Client: How does a nanobody grip a site that combines a loop-like chain end with helices, and mixes both charges with nonpolar side chains? My target is a transcription regulator PadR N-terminal domain-containing protein from the Terrabacteria group.

Target: MARTMSEPTYFILAALLDGPSHGYGVIKLAEQESGGRVRLAVGTLYGALDRLAGAGLVELDREETVQGRPRRYYRITPAGREAVTAEAERMRQAARAVTRRISPRTAQA

Starting nanobody: QLQLVESGGGLVQAGGSMRLSCAASRNVITYIMGWHRQAPGKQRELVAKIFYTHIKYADSVKGRFTISRDNTKNTVYLQMNSLKVEDTAVYYCAASDIDGEGTYWGQGTQVTVSS

The predicted pose of the binder on its target:
């Protein structure tokens, strides 16, 4: 029982690695890069962003008005980059534990 | 599960220093680690938290308290300097999930600052 970062959180942070984004951009990229497994409703996304901001992993980049409605852009913080990078490495190590044992190329050698 | 055990509390005179420790039963690098305190008749309040390079302090303790961690020992520390009578409280270690799924708490350690 060791997991503290959910798949939605992972892909939200990953979506912000290339620069600030608003909610629609994050939703689209998270769905695309998760292979369709992460599909976020707008309310769910902004709830997660608020929680991540409270934890110091993202922060408000700017707010602008689009057609009379506020649009918030978030960016990942240095702590957020460290967190998602560490999770990516953990997953890489977990994957290697399996793939090194079932690789057909290793069996031919 | 994750167990947190605080130590280092006790009686200290105002102006003194004290270091609290929080030993975790397993690796906590992926948790938001923090110290909270609760004075008699008051609500528990955040004192300090640390997650990777992100550190935050309550305004009332900035410049006097320092949170740190030693991941090789699964331990988080709170160095408390220039202690005041109003710092008297039970201090709790907390480990919080970044997804908001819950918080693990220690049983607390009493800090009493006398004038």
């Amino acid at each position: 029982m060791a997991r503290t970062m959910s798949e939605p959180t992972y892909f939200i942070l990953a979506a912000l690695l290339d620069g600030p984004s608003h909610g629609y951009g994050v939703i689209k990229l998270a769905e695309q890069e998760s292979g369709g497994r992460v599909r976020l409703a707008v309310g769910t996304l902004y709830g997660a962003l608020d929680r991540l901001a409270g934890a110091g992993l993202v922060e408000l980049d700017r707010e602008e008005t689009v057609q009379g409605r506020p649009r918030r852009y978030y960016r990942i913080t240095p702590a957020g980059r460290e967190a998602v990078t560490a999770e990516a490495e953990r997953m890489r190590q977990a994957a290697r534990a399996v793939t090194r044992r079932i690789s057909p190329r290793t069996a031919q050698a | 599960q994750l167990q947190l055990v605080e130590s280092g509390g006790g009686l200290v005179q105002a102006g003194g220093s004290m270091r609290l420790s929080c030993a975790a039963s397993r690796n906590v690098i992926t948790y938001i680690m923090g110290w909270h305190r609760q004075a008699p008749g008051k609500q528990r309040e955040l004192v300090a938290k640390i997650f990777y390079t992100h550190i935050k302090y309550a305004d009332s303790v900035k410049g006097r308290f320092t949170i740190s961690r030693d991941n090789t020992k699964n331990t988080v520390y709170l160095q408390m300097n220039s202690l005041k009578v109003e710092d008297t409280a039970v201090y709790y270690c907390a480990a919080s999930d970044i997804d908001g799924e819950g918080t693990y708490w220690g049983q607390g350690t009493q800090v009493t600052v006398s004038s």

Consultant: It has to cover nonpolar surface while finding partners for the polar groups it takes out of water. Every structure and outcome here is computed rather than measured, with each effect drawn from comparing predicted interfaces. Numbering is sequential along each chain and follows no antibody scheme. Each variant is built on and compared with the best design so far, the reference.

Client: What does I98F do in the binder's CDR3?

Consultant: The ranking hardly moves. The model cannot place the nanobody reliably with either the branched side chain or the aromatic ring, so the starting design stays the reference.

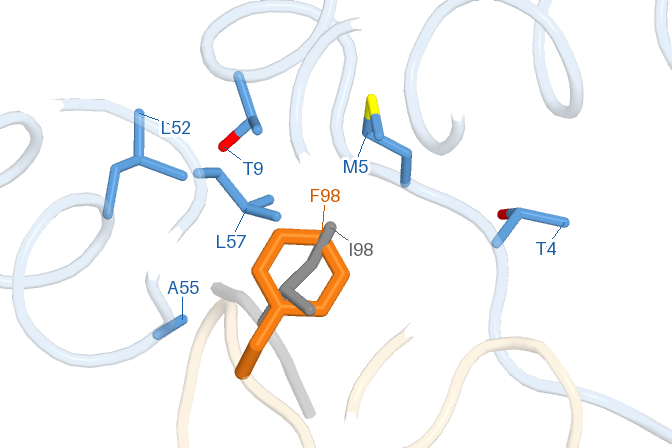
I98F near target M5, L52 and L57, with the old side chain gray, the new one orange and target residues blue. Only one of the repeated predictions is pictured each time, with dashes for its possible hydrogen bonds; the text follows the consensus of the predictions, so the two can differ.

Client: And reversing the neighboring charge with D99R?

Consultant: That ranks lower. Neither version settles into a dependable pose, so contacts cannot explain the drop.

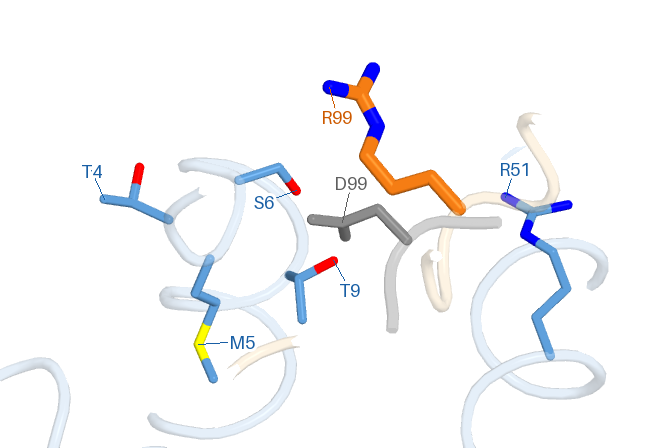
D99R near target S6, T9 and R51.

Client: What about Y52H in CDR2?

Consultant: By the model, it is less likely to bind. The ring becomes smaller and more polar, but the nanobody's placement remains too uncertain to say why that matters.

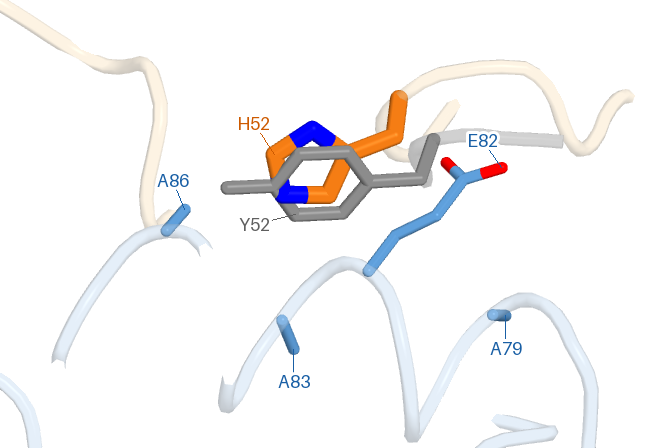
Y52H with target A79, E82, A83 and A86.

Client: How does E101R, a charge reversal in CDR3, fare?

Consultant: It ranks far higher and becomes the reference. A well-defined complex now appears, with binder R101 hydrogen bonding to the backbone of target T4. It also lies against target R3 despite their shared positive charge, so simple charge matching is no explanation. Arginine's ability to donate a hydrogen bond at long reach may be what helps.

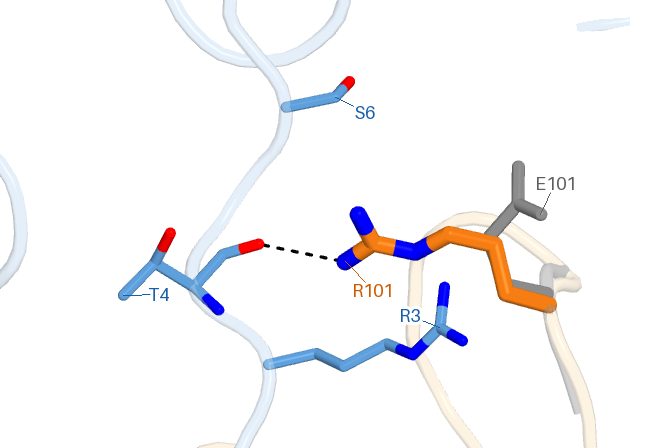
E101R beside target R3, T4 and S6.

Client: With that carried forward, what does R26L do in CDR1?

Consultant: It ranks about level and is not kept. Arginine and leucine both rest against target M1, suggesting that this contact does not need a charge.

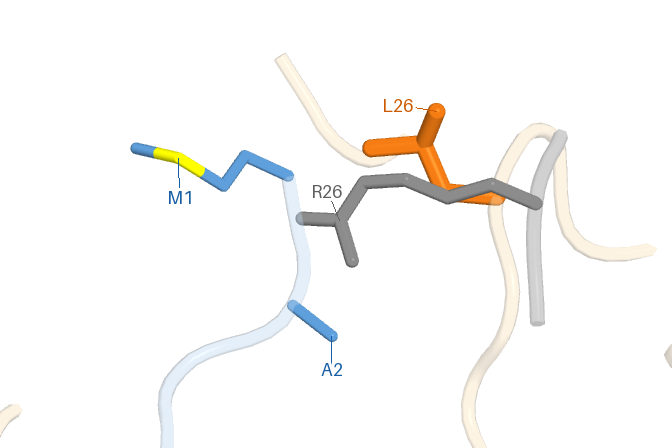
R26L beside target M1 and A2.

Client: And T53R in CDR2?

Consultant: It ranks lower. Binder T53 hydrogen bonds to the backbone of target A79, touches target E82, and bonds to E82 through its own backbone. Arginine trades these for a salt bridge with E82 and a bond to the backbone of target P78. The charge pair apparently cannot repay the lost close fit against this helix.

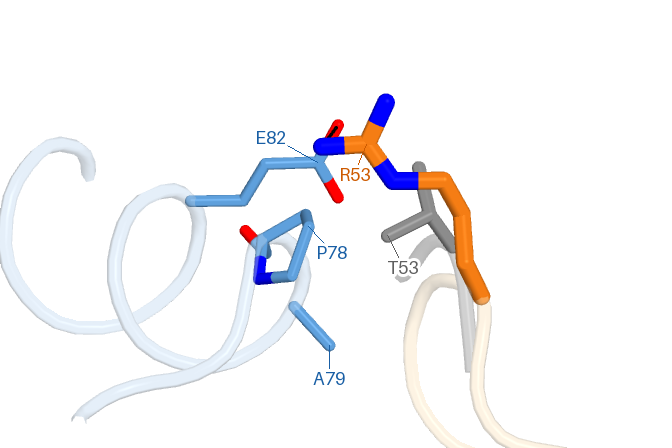
T53R with target P78, A79 and E82.

Client: What about T53S?

Consultant: This ranks higher and is the new reference. Serine preserves both of threonine's hydrogen bonds and adds another to target E82, in place of the packing contact. Shedding the methyl group may let the hydroxyl orient more favorably.

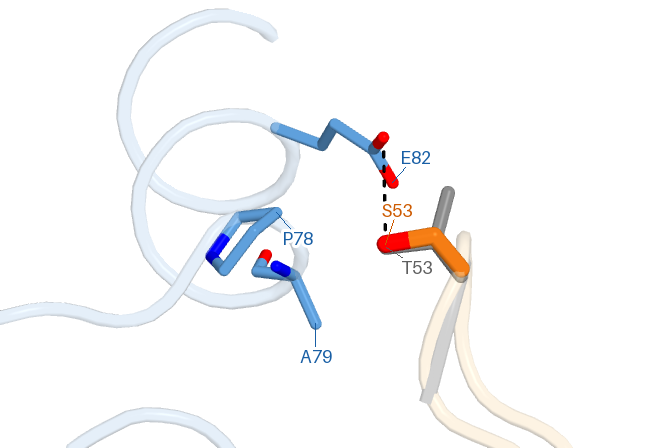
T53S with target P78, A79 and E82.

Client: How does I98F do on this reference?

Consultant: Here the model makes it less likely to bind. Binder I98 touches target M5, and its backbone bonds to target R51. Phenylalanine extends the packing to target L52 and L57 but loses that bond. Elsewhere, binder F51 shifts from target A83 to A55, binder D97 meets target R3, and binder D99 stops packing against target S6. The ring seems to gain nonpolar contact by unsettling its surroundings.

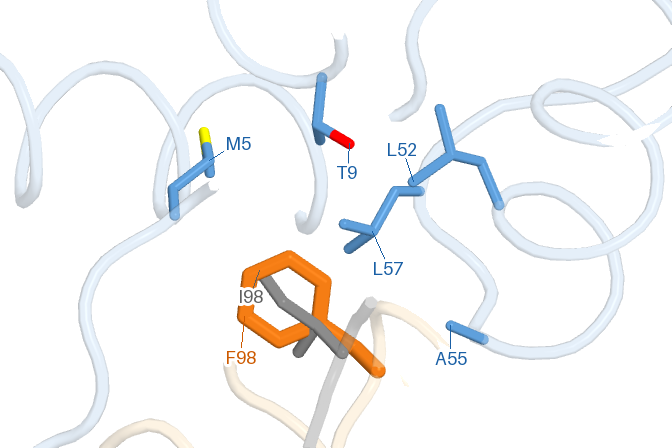
I98F among target M5, L52, A55 and L57.

Client: What happens next door with D99S?

Consultant: The ranking falls sharply. Binder D99 hydrogen bonds to target S6 and T9 and to the S6 backbone. Serine keeps those bonds and adds one from its backbone to target R51, losing only the packing against S6. The contacts hardly explain so large a fall, which suggests that the negative charge matters.

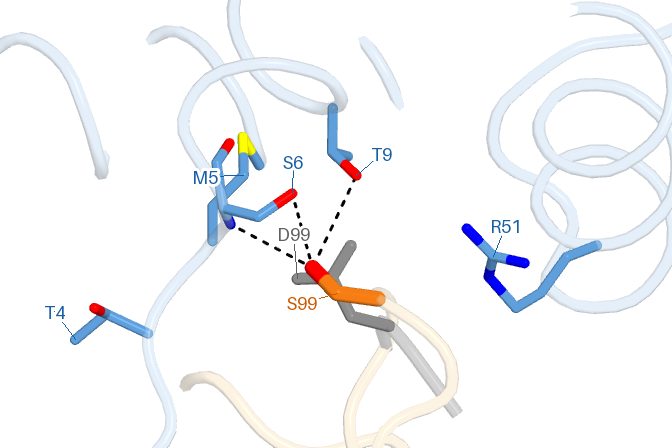
D99S near target S6, T9 and R51.

Client: And S53N, back in CDR2?

Consultant: It ranks far lower. Asparagine retains one hydrogen bond to target E82 but loses the other, along with the bond to the target A79 backbone. Binder Y52 also leaves A79, while binder T30 gains a bond to the target R3 backbone. The amide is probably too large to sit as serine does.

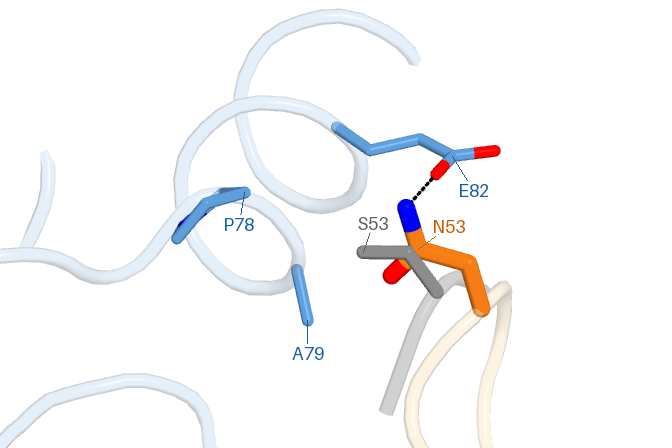
S53N with target P78, A79 and E82.

Client: What does Y31F do in CDR1?

Consultant: The rank is essentially unchanged, so the reference stands. Both rings lean on target A2, and the tyrosine hydroxyl appears to contribute little.

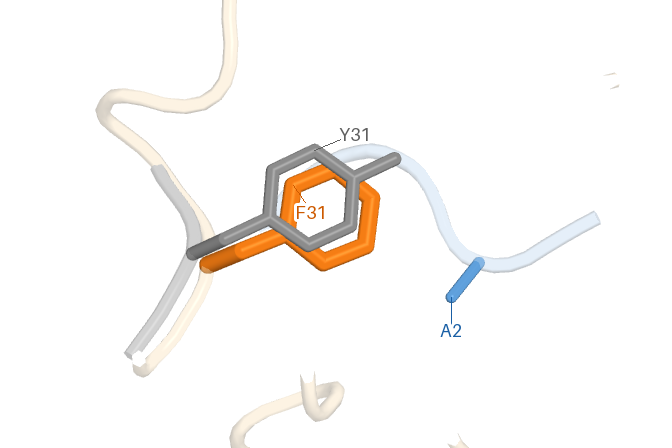
Y31F beside target A2.

Client: How about S53Y?

Consultant: That variant is much less likely to bind, by the model. Serine's hydrogen bonds to target A79 and E82 give way to a ring resting on target P78, although binder T30 again bonds to the target R3 backbone. Tyrosine presumably holds its hydroxyl too far out to substitute.

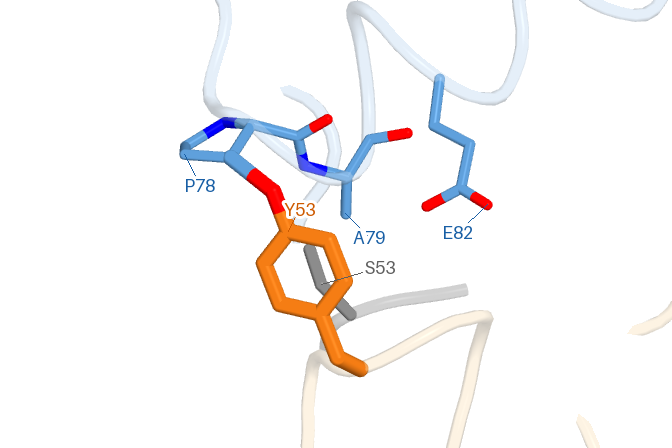
S53Y with target P78, A79 and E82.

Client: And Y31L/Y104I, spanning CDR1 and CDR3?

Consultant: The pair ranks about the same and is left behind. Binder L31 only grazes target R3, where tyrosine lay against target A2. Binder position 104 exchanges a hydrogen bond to the A2 backbone for packing against target M1. The two effects could each be small, or could cancel.

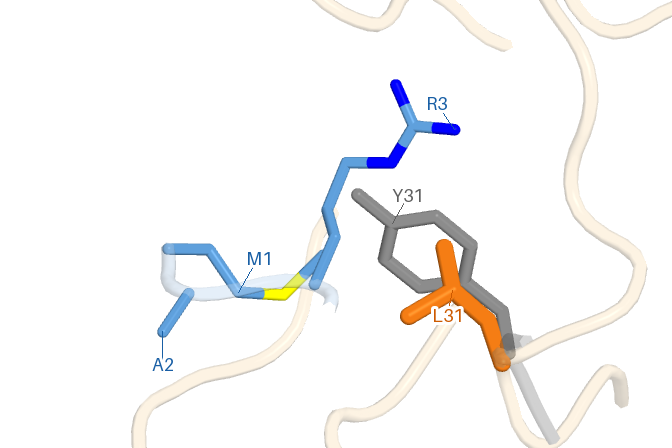
Y31L near target M1, A2 and R3.

Client: What about Y31D/I98V, in those same loops?

Consultant: It ranks higher, and both edits enter the reference. Binder D31 replaces the ring's contact on target A2 with a salt bridge to target R3. The shorter V98 loses target M5 but keeps its backbone bond to target R51. Binder R26 gains packing against target M1 and A2 and a bond to the M1 backbone, while binder F51 leaves target A83. The salt bridge is a plausible contributor, but neither edit appears alone, so neither can take the credit.

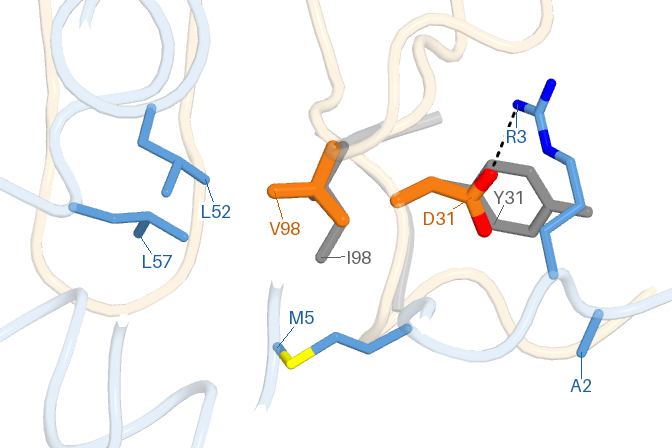
Y31D/I98V with target A2, R3, M5, L52 and L57.

Client: What does D99G do from there?

Consultant: It ranks far lower. Glycine removes the side chain that bonds to target S6 and T9, and the model no longer finds a reliable pose. Added loop flexibility may compound the loss.

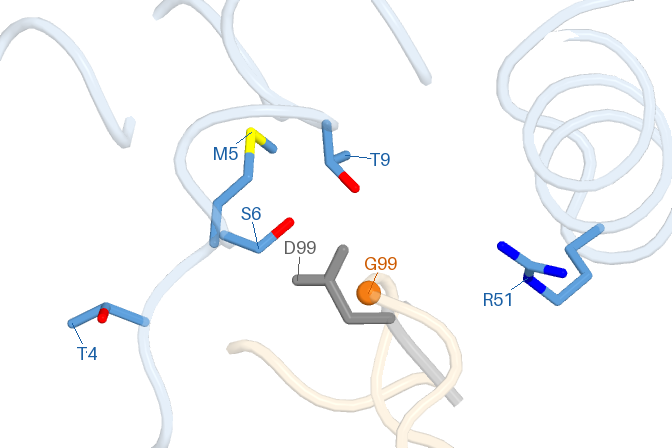
D99G near target S6, T9 and R51.

Client: And S53H?

Consultant: Binding becomes much less likely, by the model. Histidine lies against target E82 without any of serine's hydrogen bonds, and binder Y52 loses touch with target A79. Again, bulk seems to prevent a close approach to the helix.

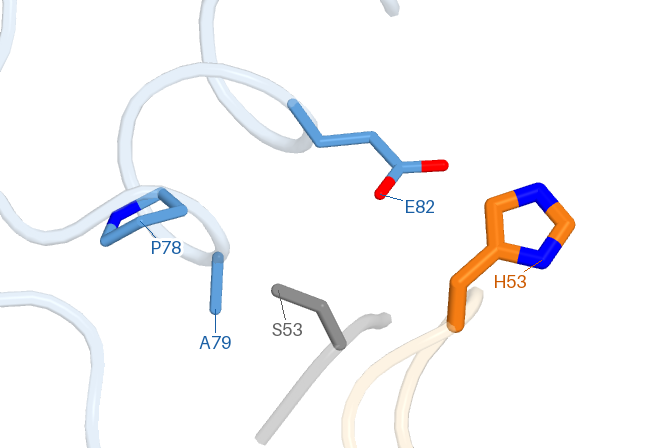
S53H with target P78, A79 and E82.

Client: How does G102K fare in CDR3?

Consultant: It ranks level with the reference and is not adopted. This position bonds to target R3 through its backbone, which lysine does too, so the added side chain seems merely tolerated.

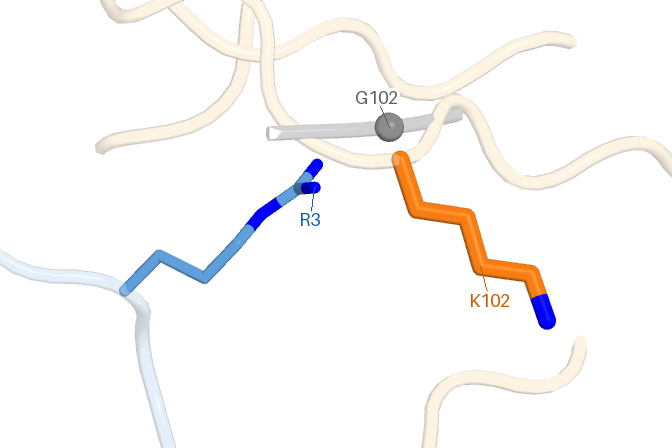
G102K beside target R3.

Client: What about D99E?

Consultant: The ranking holds about steady, and aspartate stays. Glutamate preserves the hydrogen bonds to target S6 and T9 and packs against both. Binder F51 gains contact with target A55, while binder V98 loses its bond to target R51. A longer side chain appears acceptable when it still carries the carboxylate.

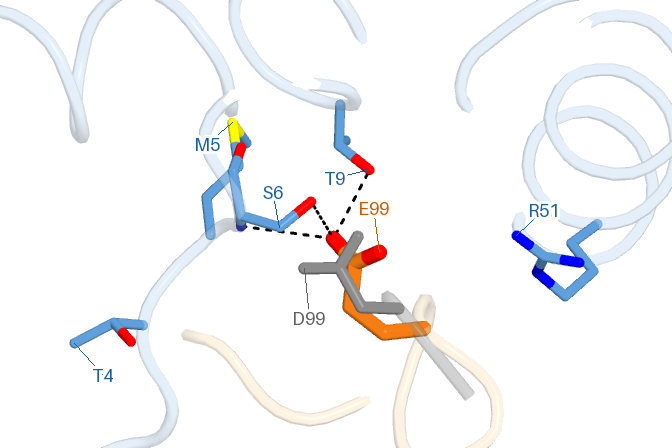
D99E near target S6, T9 and R51.

Client: And D99T?

Consultant: That ranks far lower. Where aspartate engages target S6 and T9, threonine leaves the complex without a trustworthy placement. As with serine, a neutral hydroxyl seems a poor substitute for the acid.

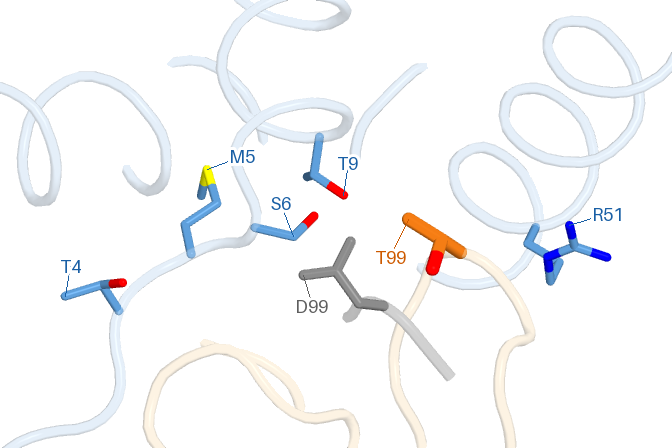
D99T near target S6, T9 and R51.

Client: Which design comes out best overall?

Consultant: The one carrying Y31D/T53S/I98V/E101R. It ranks far higher than the start and has a confidently predicted interface.

Its sequence: QLQLVESGGGLVQAGGSMRLSCAASRNVITDIMGWHRQAPGKQRELVAKIFYSHIKYADSVKGRFTISRDNTKNTVYLQMNSLKVEDTAVYYCAASDVDGRGTYWGQGTQVTVSS

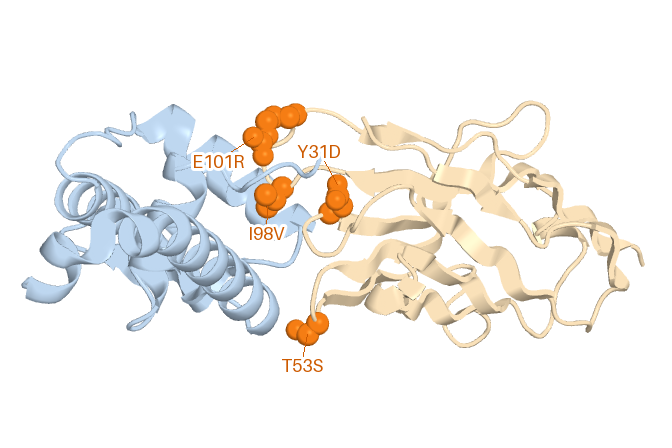
The final complex, with the target pale blue, the binder pale orange and the Y31D/T53S/I98V/E101R side chains as orange spheres.

Client: So what does this target want from a binder?

Consultant: The predictions favor well-placed polar groups in two areas. At the target's N-terminal end, they favor an acid at binder position 99, facing target S6 and T9, and arginine at 101, reaching the target T4 backbone. Target R3 is held by salt bridges from binder D31 and D97, packing from Y104, and backbone bonds from A95 and G102. The benefit of D31 is known only together with valine at 98.

At the helix bearing target A79 and E82, they favor a small hydroxyl side chain at binder position 53, with serine ahead of threonine. Beside it, binder Y52 covers target A79, E82, A83 and A86. Binder positions 26 and 102 look more forgiving, though each rests on a single substitution.

The predictions argue against removing the acid at 99, adding bulk at 53, or putting phenylalanine at 98. On this surface, a new salt bridge or extra nonpolar contact can still leave a design ranking lower when it displaces hydrogen bonds involving the backbone.